# Side-chain replacements in a minibinder against phosphoglycolate phosphatase

The target is phosphoglycolate phosphatase from Burkholderiales.

Target sequence: MLRALLIDLDGTLVDTAPELALALNATLRAWQRETVDEETVRGWIGDGARALVEKAFGGPVDEAVWQHFSLVYSEVCGLHSTLFPGARELLQRLAGDGVRLAVLTNKEAAFAHRLLARHDIADLFDLLVAGDSLTVRKPDPAVAGHALAALDVPAEEAALLGDSVTDVRTARAAGLRAWIVGHGYPAGEFAGADRPDAFVGSLAEFDPRSLAGGEARRPIH

Starting minibinder: MSAREKVLNIIYMIAKKADPSDEEKLKKLLIRAAEQKGLPVKDPDKDADELYKEYLEYKKEKDAQ

Folding the sequences together gives this model.
Amino acid sequence: MLRALLIDLDGTLVDTAPELALALNATLRAWQRETVDEETVRGWIGDGARALVEKAFGGPVDEAVWQHFSLVYSEVCGLHSTLFPGARELLQRLAGDGVRLAVLTNKEAAFAHRLLARHDIADLFDLLVAGDSLTVRKPDPAVAGHALAALDVPAEEAALLGDSVTDVRTARAAGLRAWIVGHGYPAGEFAGADRPDAFVGSLAEFDPRSLAGGEARRPIH
Amino acid sequence: MSAREKVLNIIYMIAKKADPSDEEKLKKLLIRAAEQKGLPVKDPDKDADELYKEYLEYKKEKDAQ
Repeated sequence: MLRALLIDLDGTLVDTAPELALALNATLRAWQRETVDEETVRGWIGDGARALVEKAFGGPVDEAVWQHFSLVYSEVCGLHSTLFPGARELLQRLAGDGVRLAVLTNKEAAFAHRLLARHDIADLFDLLVAGDSLTVRKPDPAVAGHALAALDVPAEEAALLGDSVTDVRTARAAGLRAWIVGHGYPAGEFAGADRPDAFVGSLAEFDPRSLAGGEARRPIH
Repeated sequence: MSAREKVLNIIYMIAKKADPSDEEKLKKLLIRAAEQKGLPVKDPDKDADELYKEYLEYKKEKDAQ
């Protein structure tokens, strides 16, 4: 029986690439750098906003660059992003069924809180574990372990829903089942040790309880 | 360093290296930084004017060093 679901934000529940690109390009222009297209930004999402800025600037950034991006992104966060189809309905159904819900994201807490509030889904979650909540972040299993301990749910009664190889690695290292959406921001190949336990074709039609109750299963389309 | 001084320093560091911003853009950044650092912003226009005045004094002192 599934008692908890740990869920990524960017590329899993919320399509944040447009607003991240908006904030990133405003910052790049202010610092006399060439802008990047949104498709390129989609490939950089997953390791937190600071990592995104560093990829765009070609390496570690001056603290002033980070502060500038942080101020710009804080303004637009949640205003130019959309929930993926079925995301709100899935969360409402699971919460209504007594499944404990935690956000597990490398996104910084201030941005994650803003994003959840602006999409009116914050109250559906029991816990937020953000990229700066601990001294480590995904794929370190300690972040998932922290969430499971706080929810008082063993790993075998939980799963991680995400969109990237980082999520698979986190789940595997923490003893969780890994479920991967097809609409996200892939940052690698889902092959070999990085293969998830299932692929999720549609959040709207997804029934995670049927996956959690079973034996090893083939990916669901 | 106080929260208010941190706000002024953030804007100083940005404005020193980024493309020069006009007064309106700097006021927006000052207000955003004040909110981020937990300073009360009760009258945004008046608070922005006050922060900008303080920023200009801060900049004058920093540039003289």

All structures and changes in binding reported here are computed by a model that evaluates predicted interfaces, and none is measured.

## I11->L + K17->R

The first candidate, I11->L + K17->R, scores far below the starting design, which remains the incumbent. Both positions lie in binder helix 1, where I11 grazes target L71 and K17 rests against target W31 while forming a salt bridge with target D62. The replacements preserve hydrophobicity and charge, yet the model cannot place the candidate reliably. Side-chain shape may therefore matter at one or both sites.

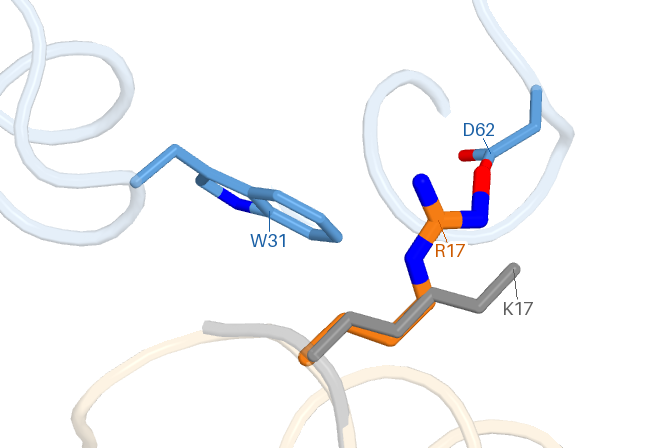
K17->R is shown near target W31 and D62, with the old side chain in gray, the new one in orange and target residues in blue. Dashes in these pictures mark polar contacts in a single prediction; the text counts only contacts that most of the models share.

## I14->M + Q36->I

Predicted binding is greatly reduced by I14->M + Q36->I. In the incumbent, I14 of helix 1 sits against target A64 and H68, and Q36 of helix 2 hydrogen-bonds to target S70. Methionine is more flexible than the isoleucine it replaces, and isoleucine at position 36 cannot make a side-chain hydrogen bond. Either could contribute, but the candidate's placement is too uncertain to tell.

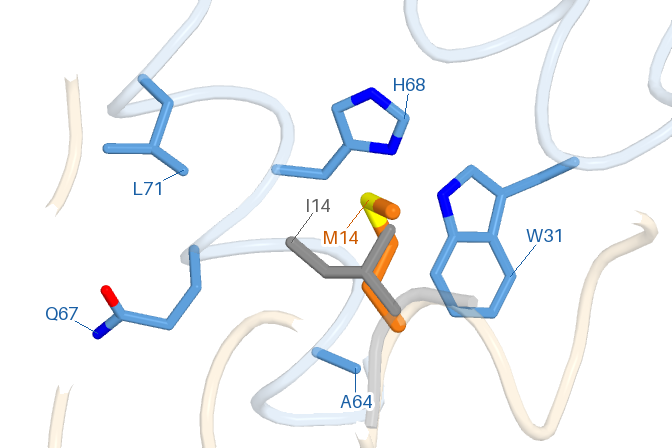
I14->M is overlaid on the incumbent's pose among target W31, A64, Q67, H68 and L71.

## R32->K + Q36->M

With R32->K + Q36->M, predicted affinity falls. Binder R32, in helix 2, lies along target L71 and E75 and pairs its charge with the latter. Lysine keeps that charge but lacks the broad guanidinium group, while methionine removes the amide that bonds to target S70. No dependable complex emerges to show which difference matters.

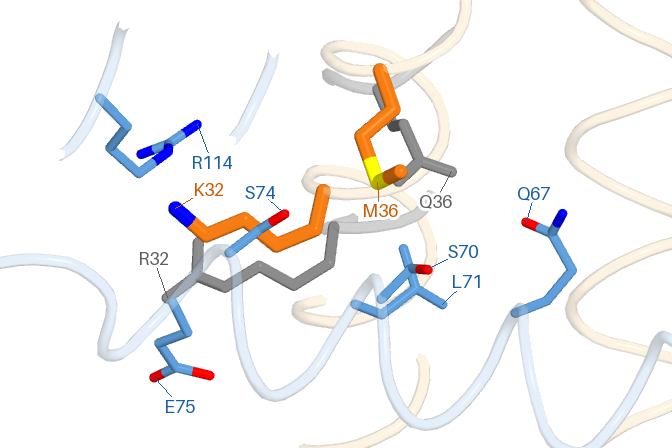
R32->K and Q36->M appear with target Q67, S70, L71, S74, E75 and R114.

## A18->W + Q36->L

The pair A18->W + Q36->L is predicted to be severely damaging. The small A18 in binder helix 1 meets target W31, and a bulky indole may not fit there. Leucine also gives up the hydrogen bond from binder Q36 to target S70. Both explanations are tentative, since the candidate has no well-defined binding mode.

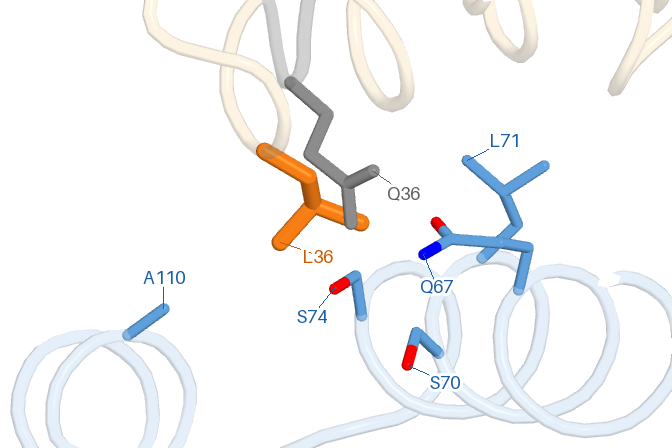
Q36->L is drawn with target Q67, S70, L71, S74 and A110.

## L29->M + Q36->M

The candidate carrying L29->M + Q36->M scores far below the incumbent. L29 belongs to the face of binder helix 2 that covers target L71, a natural hydrophobic match. A flexible, unbranched methionine might cover it less snugly, but the new contacts cannot be established, and the effect is confounded with the replacement at position 36.

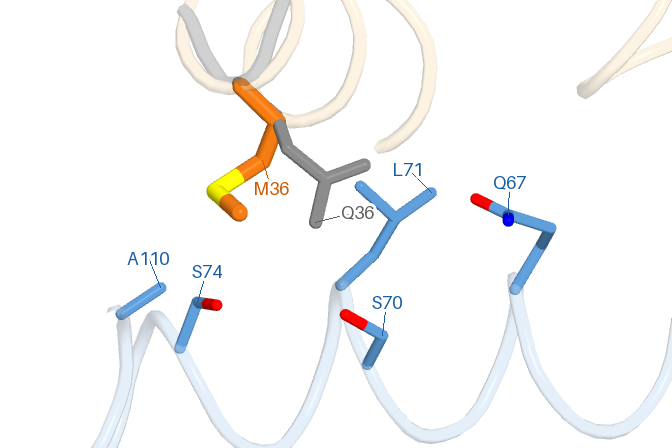
Q36->M is superimposed on the incumbent's pose near target Q67, S70, L71, S74 and A110.

## I10->S + R32->N

Predicted affinity falls sharply with I10->S + R32->N. In the incumbent, I10 of helix 1 contacts target Q67, and R32 reaches target L71 and E75. Both new side chains are short and polar, so they probably offer less packing surface, and asparagine cannot keep the salt bridge. The model finds no convincing arrangement, and the starting design is retained.

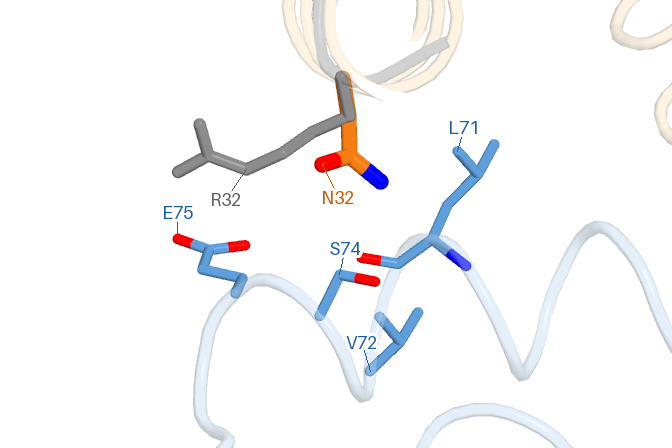
R32->N is laid onto the incumbent's pose beside target L71, V72, S74 and E75.

## P20->I + K28->R

Predicted binding is improved by P20->I + K28->R, and both replacements are carried forward. Neither original residue contacts the target consistently. Now I20, in the loop after binder helix 1, brushes target H68, and R28 in helix 2 forms a salt bridge with target E75. Elsewhere, binder Q36 gains contact with target L71, while the backbone hydrogen bond between binder D19 and target A30 disappears. Arginine's reach toward the carboxylate is a plausible source of the gain, although removing the loop proline could also contribute.

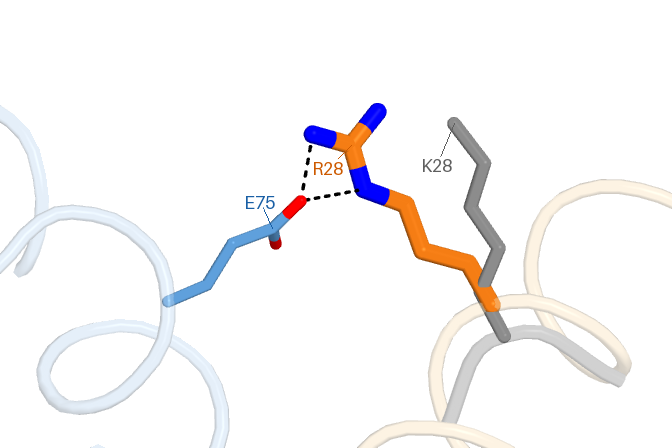
K28->R is shown with target E75.

## R32->Q

On its own, R32->Q scores far below the new incumbent. Binder R32 still lies against target L71 and E75, although the salt bridge to E75 now comes from binder R28. Glutamine is shorter and neutral, and with it the complex is no longer reliably predicted. This suggests that arginine's length or charge still helps to seat helix 2 in this design.

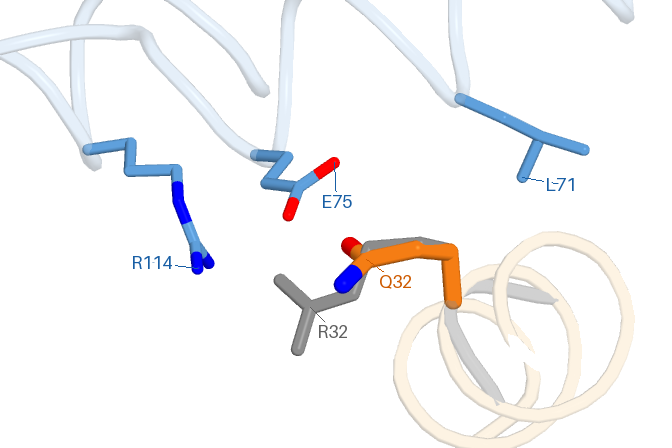
R32->Q is overlaid on the incumbent's pose with target L71, E75 and R114.

## Q36->M

The single replacement Q36->M is predicted to be advantageous and enters the incumbent. Binder Q36 hydrogen-bonds to target S70 and touches target L71, whereas M36 trades that bond for packing across target S70, L71 and S74. A long, pliable, nonpolar side chain appears to suit this stretch of helix. The earlier losses involving Q36->M may thus reflect its partner replacements, though those candidates also lack I20 and R28.

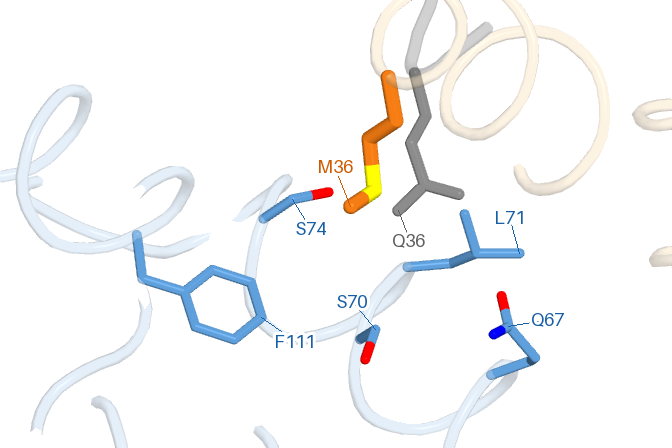
Q36->M appears among target Q67, S70, L71, S74 and F111.

## I10->L

With I10->L, predicted binding is strongly reduced. I10 in binder helix 1 leans on target Q67, and leucine has the same size but branches farther from the backbone. That difference is enough to leave the binder's placement unresolved, suggesting that shape matters here as well as hydrophobicity.

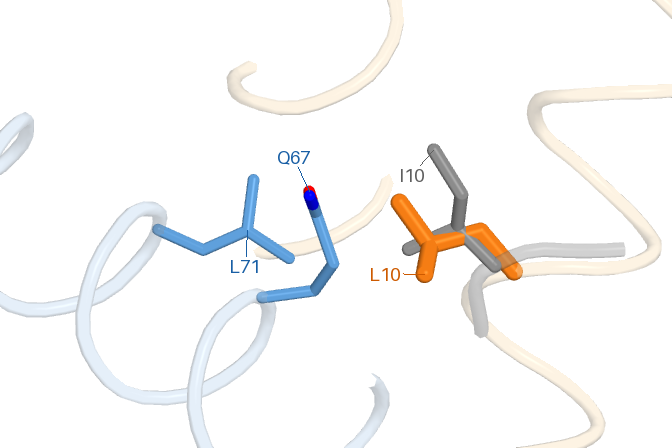
I10->L is drawn beside target Q67 and L71.

## V7->A

V7->A is predicted to be highly damaging. V7, in binder helix 1, makes no persistent contact with the target, so direct contacts do not explain why the candidate lacks a trustworthy binding mode. Valine may instead support the binder's own fold.

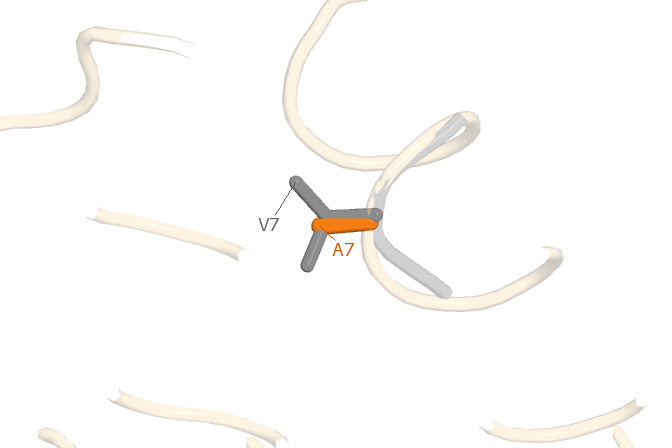
V7->A is shown with no target residue close enough to be drawn.

## R32->Q + E61->R

Predicted affinity falls steeply for R32->Q + E61->R. In the current incumbent, R32 contacts target L71, S74 and E75 but sits near the like-charged target R114. E61, in binder helix 3, has no regular target partner. Glutamine should relieve any repulsion from target R114, yet no reliable complex results. Lost packing at position 32, the charge reversal at position 61, or both could be responsible.

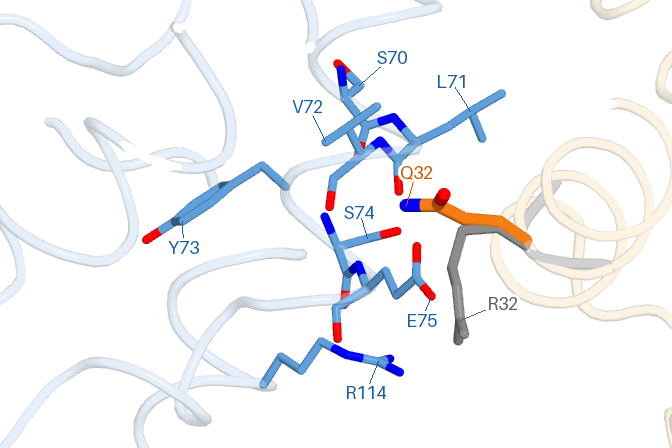
R32->Q is placed on the incumbent's pose near target residues including L71, S74, E75 and R114.

## I20->N + R32->I

The combination I20->N + R32->I scores far below the incumbent. Binder I20 has only a glancing contact with target H68, while R32 spans target L71, S74 and E75. A short, branched isoleucine may be unable to cover that span. The candidate's contacts are uncertain, however, and an effect of asparagine on the loop cannot be excluded.

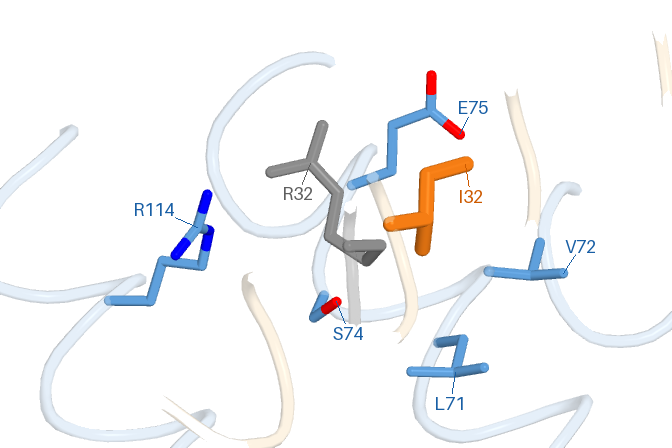
R32->I is superimposed on the incumbent's pose with target L71, V72, S74, E75 and R114.

## I11->V + R32->H

For I11->V + R32->H, predicted binding is much reduced. Valine shortens a helix 1 side chain that only just reaches target L71. Histidine puts a compact, mostly neutral ring where arginine extends over target L71, S74 and E75. Both may withdraw useful surface, but the model offers no firm geometry to confirm this.

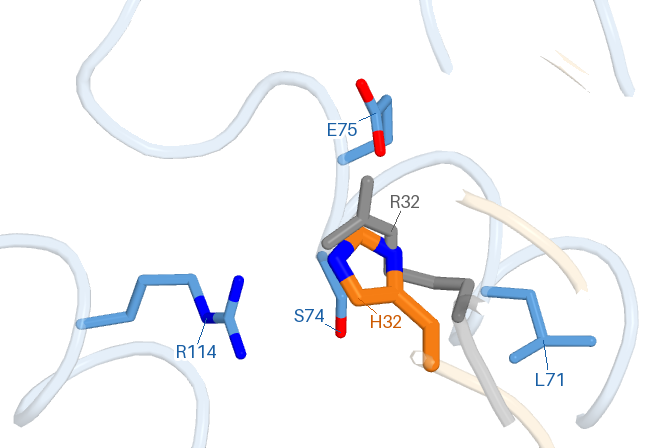
R32->H is shown near target L71, S74, E75 and R114.

## R32->Q in the presence of M36

Applied alone to the incumbent that carries M36, R32->Q again scores far below it. The packing of binder R32 against target L71, S74 and E75 gives way to an ill-defined complex. Any relief of repulsion from target R114 seems too small to compensate. This replacement is also sufficient for a large loss without its earlier partner, E61->R.

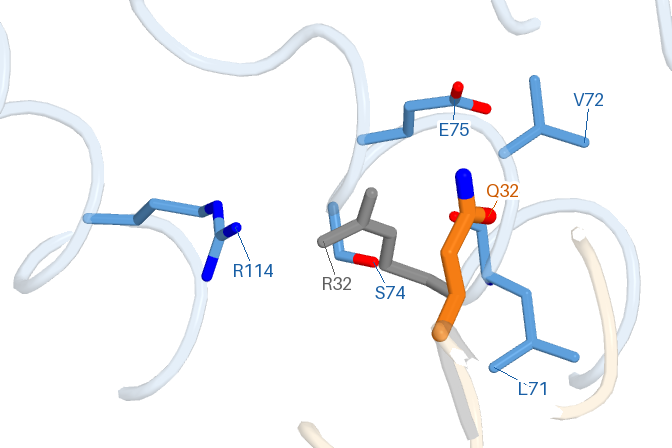
R32->Q is laid onto the incumbent's pose among target L71, V72, S74, E75 and R114.

## K17->R + R28->G

Together, K17->R + R28->G are predicted to be very damaging. Binder R17 keeps the contact with target W31 and the salt bridge to target D62, but its other packing shifts from D62 to target A64, which binder I14 no longer touches. G28 loses the salt bridge to target E75, and glycine also tends to destabilize helices. Position 28 is a likely contributor, although the rearrangement around helix 1 may share the cost.

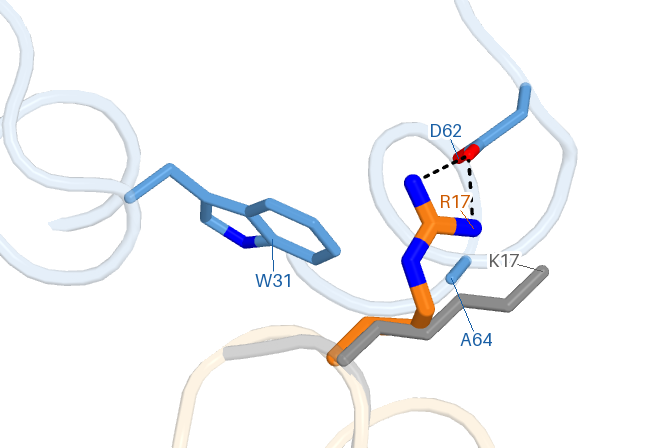
K17->R appears with target W31, D62 and A64.

## K25->Y + R32->Q

Predicted affinity rises sharply with K25->Y + R32->Q, and this candidate becomes the incumbent. K25 in binder helix 2 has no lasting target contact, whereas Y25 both rests against target H68 and hydrogen-bonds to it. Binder L29 also gains contact with that histidine. Q32 retains packing against target L71, S74 and E75 without putting a positive charge near target R114.

Because R32->Q alone is damaging on the same incumbent, the reversal can be traced to adding Y25. Its ring and hydroxyl suit an imidazole partner and may anchor helix 2 well enough for glutamine to serve at position 32. Whether glutamine is preferable to arginine once Y25 is present remains untested.

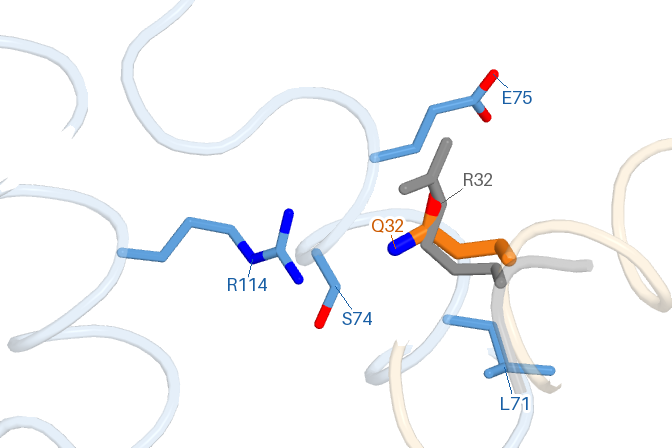
R32->Q is drawn with target L71, S74, E75 and R114.

## V7->A + K42->P

The candidate with V7->A + K42->P scores far below the incumbent and is discarded. Neither binder position 7 in helix 1 nor position 42 in a loop engages the target steadily, before or after replacement. Binder Q32 and M36 nevertheless both lose contact with target S74, which hints at an indirect shift of helix 2. The earlier loss with V7->A alone makes it a suspect, while the proline's effect is unknown.

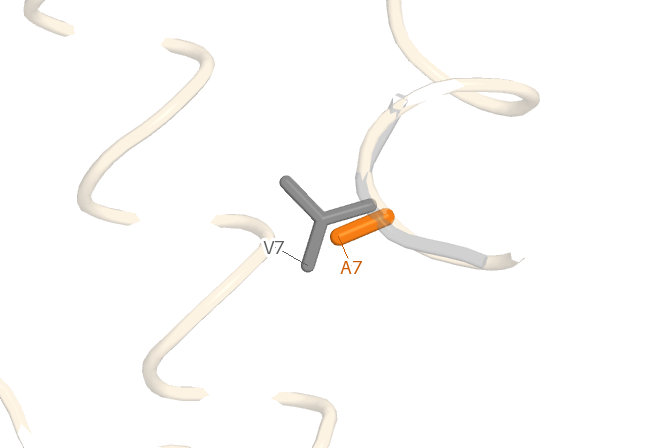
V7->A is pictured without target residues, as none lies near enough.

## The resulting design

The best design overall carries P20->I + K25->Y + K28->R + R32->Q + Q36->M. It scores far above the starting design, and its interface is predicted with confidence.

Final minibinder: MSAREKVLNIIYMIAKKADISDEEYLKRLLIQAAEMKGLPVKDPDKDADELYKEYLEYKKEKDAQ

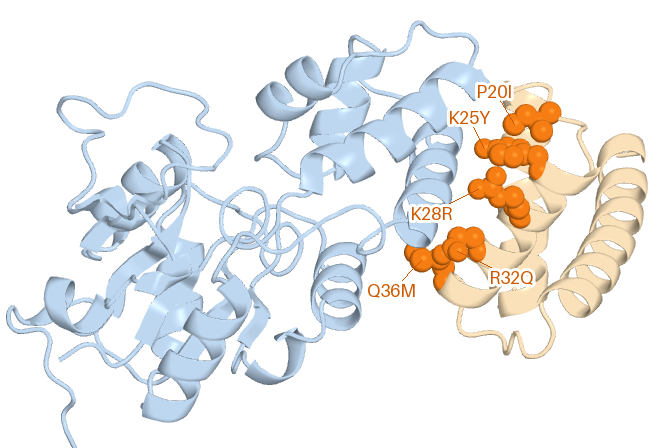
The whole final complex is shown with the target in pale blue, the binder in pale orange and side chains that differ from the start as orange spheres.

## What the target wants from a binder

The predictions favor a binder whose helix 2 covers the target helix from H68 to E75. Tyrosine at binder position 25 supplies packing and a hydrogen bond to target H68, and arginine at 28 supplies a positive partner for target E75. The nonpolar L29, small A33 and flexible M36 gather around target L71, with M36 extending to target S74. Position 32 appears to need a long side chain that reaches target L71, S74 and E75. Arginine serves without Y25, while glutamine succeeds only alongside it.

On binder helix 1, the favored arrangement keeps hydrophobic I14 against target A64, Q67 and H68, positively charged K17 against target W31 and D62, and small A18 beside target W31.

The predictions argue against I10->L and V7->A, each damaging alone even though neither position is among the final design's main contacts, and against R32->Q without Y25. Glycine at 28, tryptophan at 18, arginine at 17, methionine at 14 or 29, branched side chains at 36 and the other replacements at 11 and 32 also warrant caution, although they appear only in paired replacements and their individual costs are unknown.